The binder covered a surface of the phage ABA sandwich domain-containing protein from Pseudomonadota that is built mainly of β-strands, with glutamates scattered among aromatic and small uncharged side chains. All structures and effects on binding described here were predicted by computation, and none was measured.

Target sequence: MTDRELLELAAHAAKFRVHGWIGEKFYVINPPNPAAHYDPFSWSPLDDDGDALRLAVKLGVCLETAASIEVGTFTYAGVTEGEYESGVEAWYVTKEAVTITAQEVYGSDPCAATRRAIVRAAAEIARAQAQ

Starting sequence of the 68-residue minibinder: SKAVIAENVTYIHPVLGSKDLDEAVDALVEIYRLTGLSPEEFVSEMERRFKLTPRRQDILDKAMEKAQ

In the starting model, the binder's first helix placed Val9 against target Val93 and Ala97, and His13 and Pro14 against target Trp91. Binder Arg49 and Phe50 met the strand carrying target Thr99, while Pro54, Arg55 and Arg56 of the fourth helix faced target Glu70, Tyr84 and Glu89, respectively.

## Trial 1: P14N and P39R

Together, P14N and P39R were predicted to be beneficial relative to the starting design. In the first helix, Pro14 had rested on target Trp91, which Asn14 only grazed. Position 39, in the third helix, made no lasting contact before or after. The contacts did not explain the gain, and neither mutation could be credited alone. Both were carried forward in the running best.

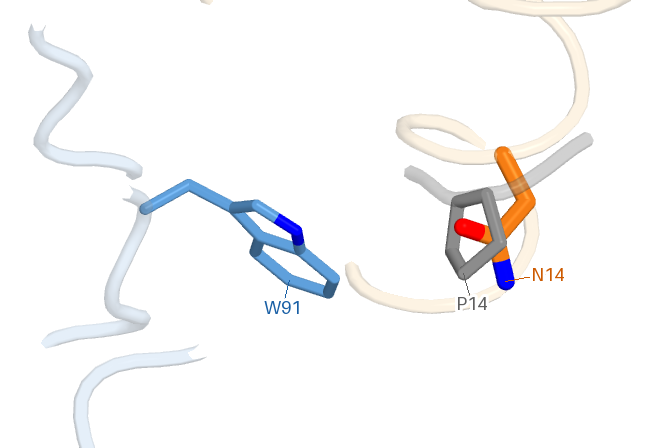
P14N beside target Trp91, with the old side chain in gray, the new one in orange and the target residue in blue. Here and below, any dashes link polar atoms that lie close in one sampled model; the description keeps to bonds found in a majority of the models.

## Trial 2: A3E

The mutation A3E was predicted to be neutral. Neither alanine nor glutamate engaged the target from this early position in the first helix, which probably explained why the added charge mattered little. The running best was unchanged.

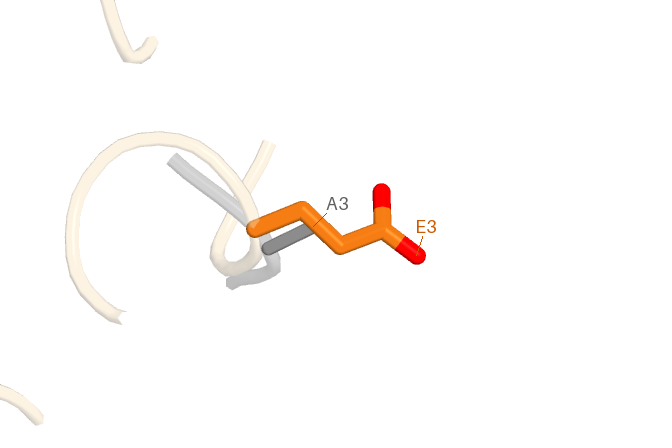
A3E, with no target residue near enough to be drawn.

## Trial 3: R56E

R56E was predicted to be strongly deleterious. Arg56 had formed a salt bridge from the fourth helix to target Glu89, and with glutamate there the binder could not be placed reliably. Reversing the charge presumably turned attraction into repulsion.

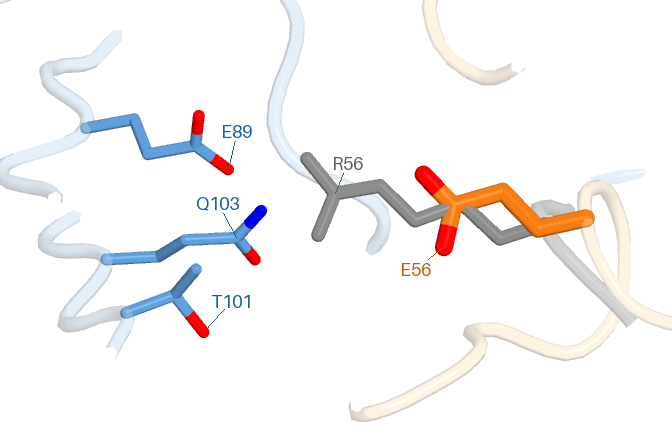
R56E with target Glu89, Thr101 and Gln103.

## Trial 4: D58R

A beneficial effect was predicted for D58R, also in the fourth helix. Asp58 had lacked a stable partner, whereas Arg58 formed a salt bridge with target Glu70. The long, positive side chain appeared to suit this acidic patch well enough to outweigh the loss of packing between binder Pro54 and the same glutamate. D58R joined the running best.

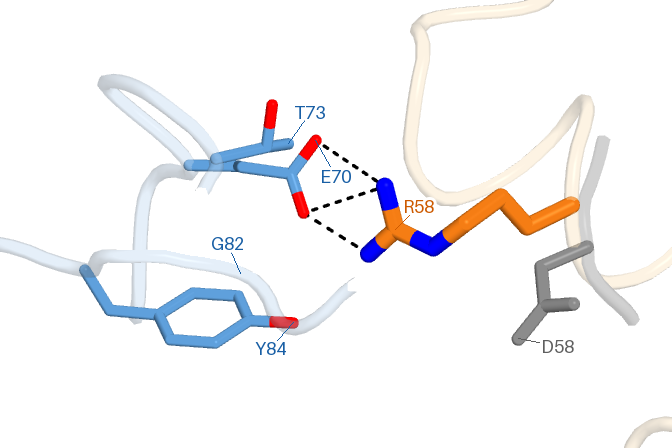
D58R with target Glu70, Thr73, Gly82 and Tyr84.

## Trial 5: H13Y

For H13Y, the prediction was strongly deleterious. His13, in the first helix, had both hydrogen-bonded to target Glu89 and lain against target Trp91. The tyrosine variant had no well-defined binding mode. Although still aromatic, tyrosine is longer and holds its polar group farther out, so it may have been unable to satisfy both partners.

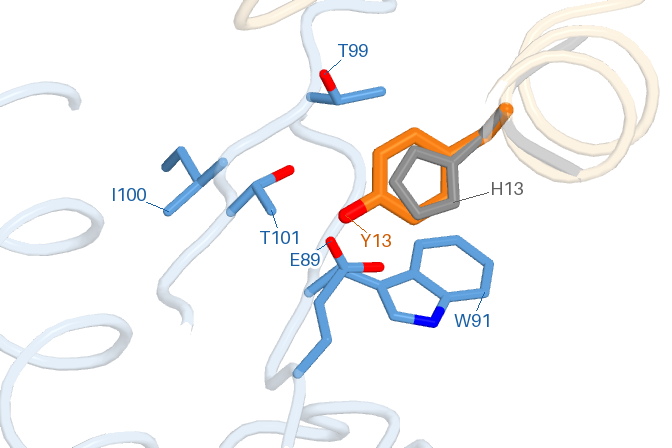
H13Y laid onto the earlier design's pose, near target Glu89, Trp91 and Thr99.

## Trial 6: P54D and R58D

The pair P54D and R58D was predicted to be strongly deleterious. Where Pro54 had brushed target Glu70, Asp54 brought a negative charge close to it, and the return to Asp58 removed the salt bridge to that residue. Both changes plausibly made the fourth helix a poorer electrostatic match, although their shares could not be separated.

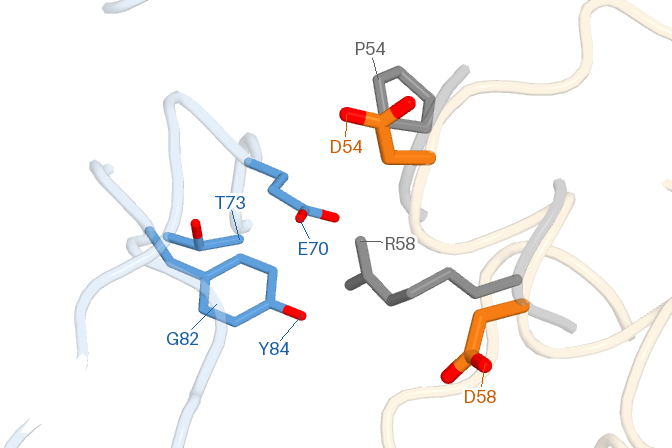
P54D and R58D with target Glu70, Thr73, Gly82 and Tyr84.

## Trial 7: R58E

On its own, R58E was predicted to be deleterious. The salt bridge to target Glu70 disappeared, and Glu58 found no steady contact in its place. Since both aspartate and the longer glutamate fared worse than arginine, positive charge seemed to be what this position needed.

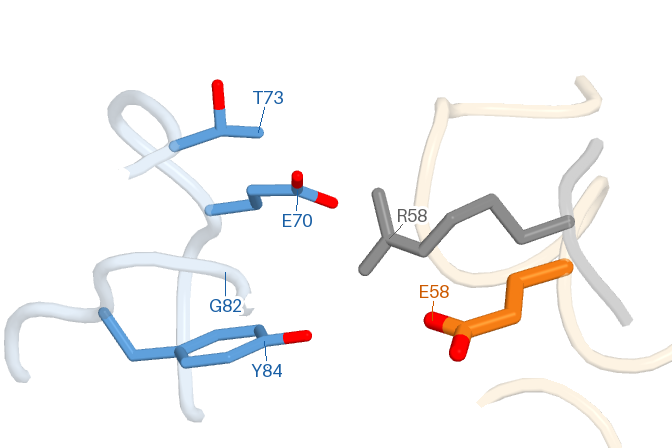
R58E with target Glu70, Thr73, Gly82 and Tyr84.

## Trial 8: R56L

The predicted effect of R56L was strongly deleterious. Leucine could not replace the salt bridge from Arg56 to target Glu89, and the binder's placement became uncertain. Because leucine is uncharged, repulsion could not account for both results at this position. Loss of the arginine and its ion pair was the likelier common cause.

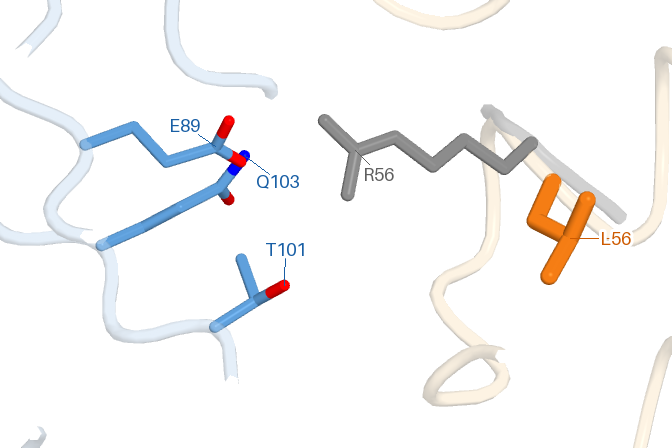
R56L laid onto the earlier design's pose, near target Glu89, Thr101 and Gln103.

## Trial 9: R49I

R49I, in the third helix, was predicted to be strongly deleterious. The Arg49 side chain had hydrogen-bonded to the backbone of target Glu96 and Ala97, while its main chain bonded to target Thr99. No dependable complex emerged with isoleucine. Its side chain cannot donate hydrogen bonds, and its branching may also have disturbed the main-chain pairing.

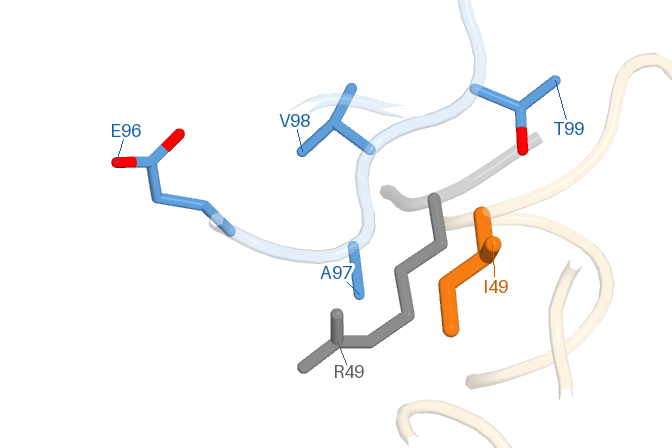
R49I with target Glu96, Ala97, Val98 and Thr99.

## Trial 10: A6S

The prediction for A6S was neutral. Alanine and serine alike made only glancing contact with target Ala97, suggesting that this edge of the first helix tolerated either small residue and gained nothing from a hydroxyl. The running best kept Ala6.

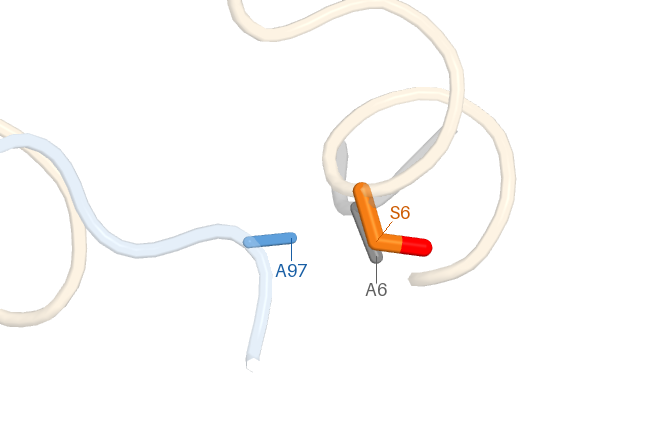
A6S beside target Ala97.

## Trial 11: H13R and R58D

Combining H13R with R58D was predicted to be strongly deleterious. Arg13 stayed against target Trp91 and replaced the histidine's hydrogen bond with salt bridges to target Glu64 and Glu89. Position 58 gave up its bridge to target Glu70 for hydrogen bonds and packing with target Thr80.

The binder also shifted, so that its Lys19 reached target Ser68 and Tyr84 and its Thr53 bonded to target Glu70. Meanwhile, binder Arg55 left target Tyr84, and binder Arg56 lost its bridge to target Glu89. The new contacts apparently did not compensate for the old ones, though neither mutation could be blamed alone.

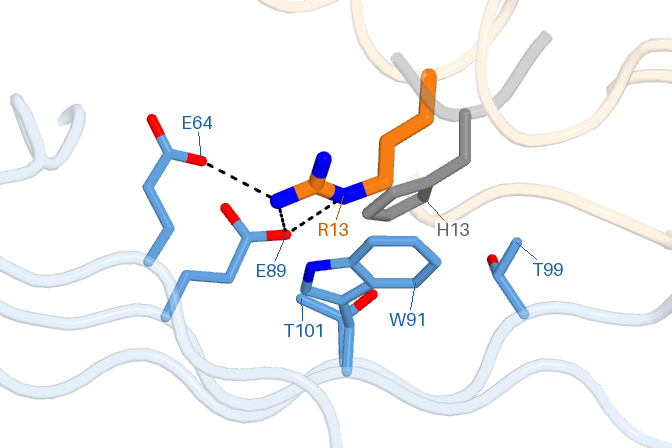
H13R with target Glu64, Glu89, Trp91, Thr99 and Thr101.

## Trial 12: H13W and F50H

H13W and F50H were jointly predicted to be strongly deleterious. His13 had engaged target Glu89 and Trp91, and the loop residue Phe50 had leaned on target Thr99, but the variant could not be positioned with confidence. The bulk of tryptophan, the smaller and more polar ring at position 50, or both may have been responsible.

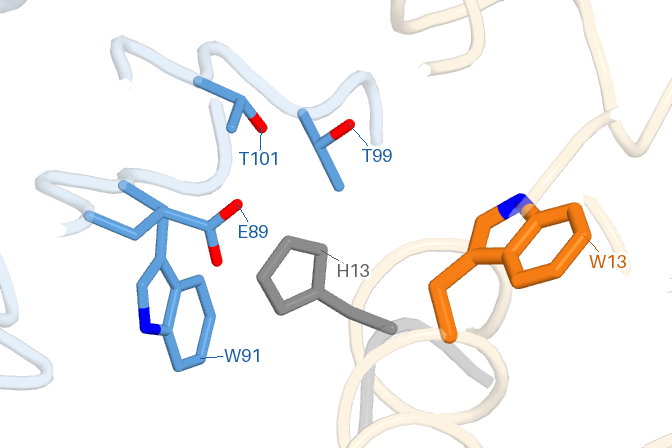
H13W laid onto the earlier design's pose, near target Glu89, Trp91 and Thr99.

## Trial 13: V9A and F50Y

A strongly deleterious effect was predicted for V9A with F50Y. Val9 had nestled against target Val93 and Ala97, and Phe50 against target Thr99, whereas the variant had no reliable binding mode. Alanine may have left the hydrophobic patch underfilled, and the tyrosine hydroxyl may have been hard to accommodate. The trial did not distinguish these possibilities.

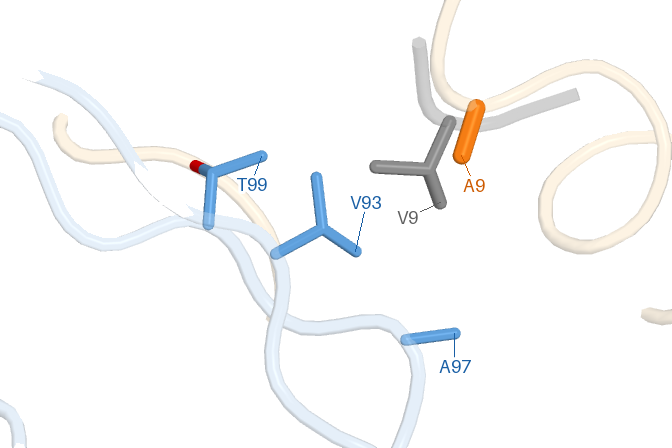
V9A laid onto the earlier design's pose, near target Val93, Ala97 and Thr99.

## Trial 14: G17L

G17L was predicted to be beneficial. Gly17 had made no stable contact from the first helix, but leucine reached target Glu64 and Trp91. It probably extended the nonpolar cover over the tryptophan, and may also have steadied the helix. Elsewhere, binder Lys19, Pro54 and Arg55 gained packing with target Ala66, Glu70 and Ser68, respectively, while the Arg55 backbone lost a hydrogen bond to target Glu70. The mutation entered the running best.

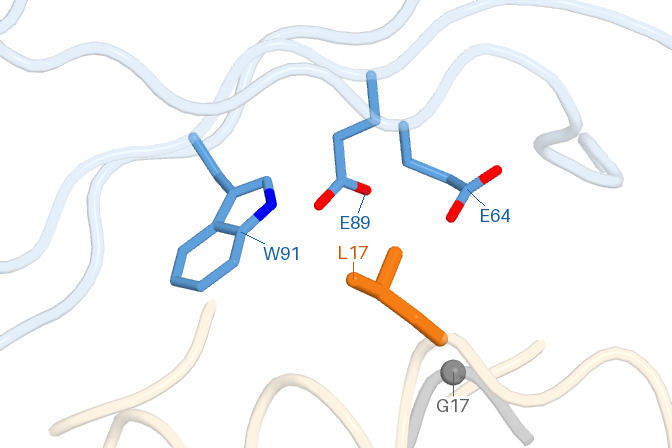
G17L with target Glu64, Glu89 and Trp91.

## Trial 15: F50S and R58K

Introduced together, F50S and R58K were predicted to be strongly deleterious. Lys58 preserved the salt bridge to target Glu70, but Ser50 scarcely reached target Thr99, on which Phe50 had rested. The binder also lost a backbone hydrogen bond from Arg49 to that threonine, along with the packing of Lys19 and Lys51 on target Ala66 and Thr101. This pattern pointed to removal of the phenyl ring, without excluding a cost from lysine.

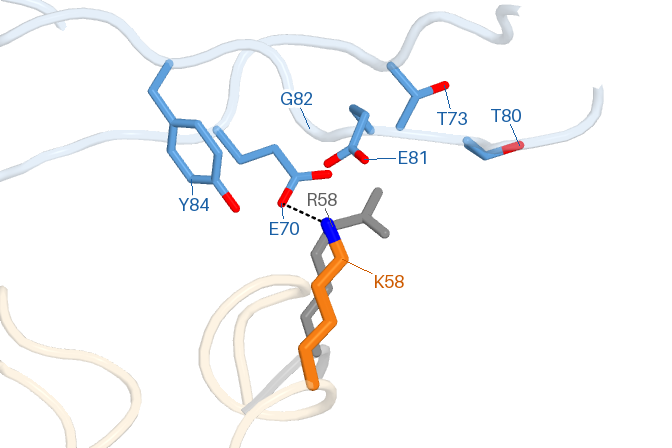
R58K with nearby target residues, including Glu70, Thr80 and Tyr84.

## Trial 16: L17I and F50L

For L17I with F50L, the prediction was strongly deleterious. Unlike Leu17, which had packed against target Glu64 and Trp91, Ile17 only skimmed target Glu64 and Glu89. Leu50 retained little of the contact with target Thr99. Binder His13 lost its hydrogen bond to target Glu89, and binder Lys19 and Arg55 lost some packing, although binder Arg55 and Arg58 gained hydrogen bonds to target Glu70 and Tyr84. As both replacements were hydrophobic, shape seemed to matter at one or both sites.

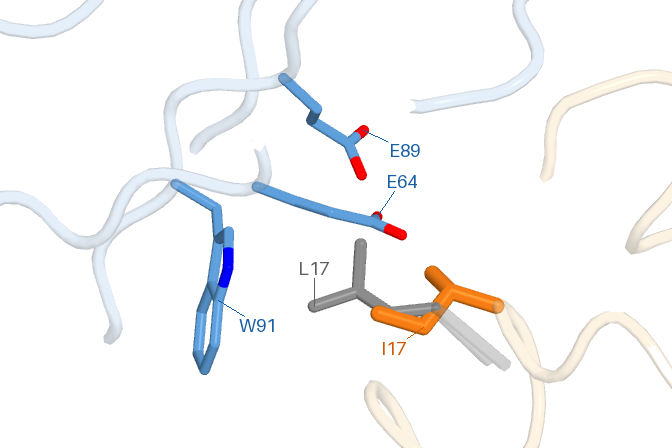
L17I with target Glu64, Glu89 and Trp91.

## Trial 17: H13K and T53S

H13K combined with T53S was predicted to be strongly deleterious. His13 had bonded to target Glu89 and sat against target Trp91 and Thr99, while the loop residue Thr53 had only brushed target Gln103. The variant yielded no trustworthy pose. Exchanging the compact ring for a flexible lysine was the more plausible cause, but it was not tested alone.

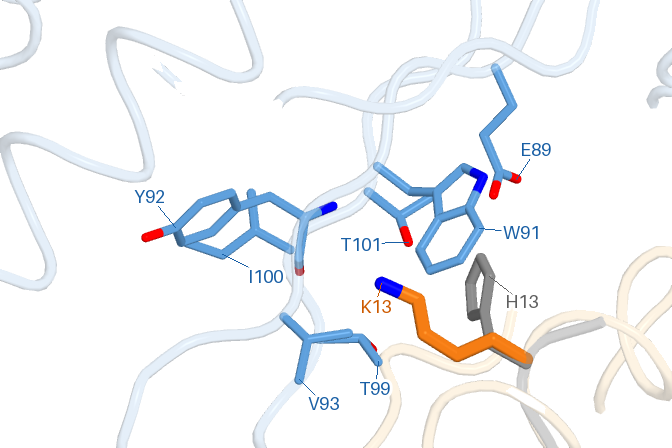
H13K laid onto the earlier design's pose, near target Glu89, Trp91 and Thr99.

## The resulting design

The best design overall came from trial 14. It carried P14N, P39R, D58R and G17L, had a confidently modelled interface, and was predicted to be far better than the starting design.

Final sequence: SKAVIAENVTYIHNVLLSKDLDEAVDALVEIYRLTGLSREEFVSEMERRFKLTPRRQRILDKAMEKAQ

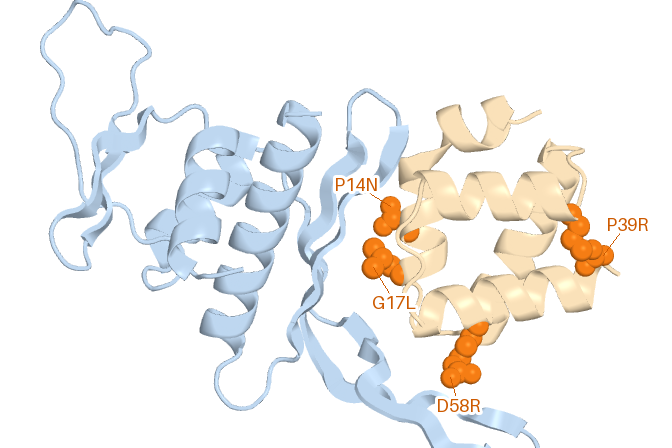
The final complex, with the target in pale blue, the binder in pale orange and the side chains that differ from the start as orange spheres.

The predictions favored a binder that met the target's glutamates with well-placed positive charge: Arg56 against target Glu89 and Arg58 against target Glu70. They also favored binder Arg49 for hydrogen bonding to the target backbone, the compact, polar ring of His13 against target Glu89 and Trp91, and a leucine at position 17 to cover that tryptophan. Binder Val9 and Phe50 appeared to supply closely fitted hydrophobic packing, although they were changed only in paired mutations. Binder positions 3 and 6 tolerated the one substitution tried at each.

The predictions argued against acidic binder residues facing target Glu70 or Glu89, aliphatic replacements for Arg49 or Arg56, and a larger ring at position 13. Every variant that gave up His13 or Phe50 was predicted to be much worse, even when the replacement was chemically similar or made new salt bridges.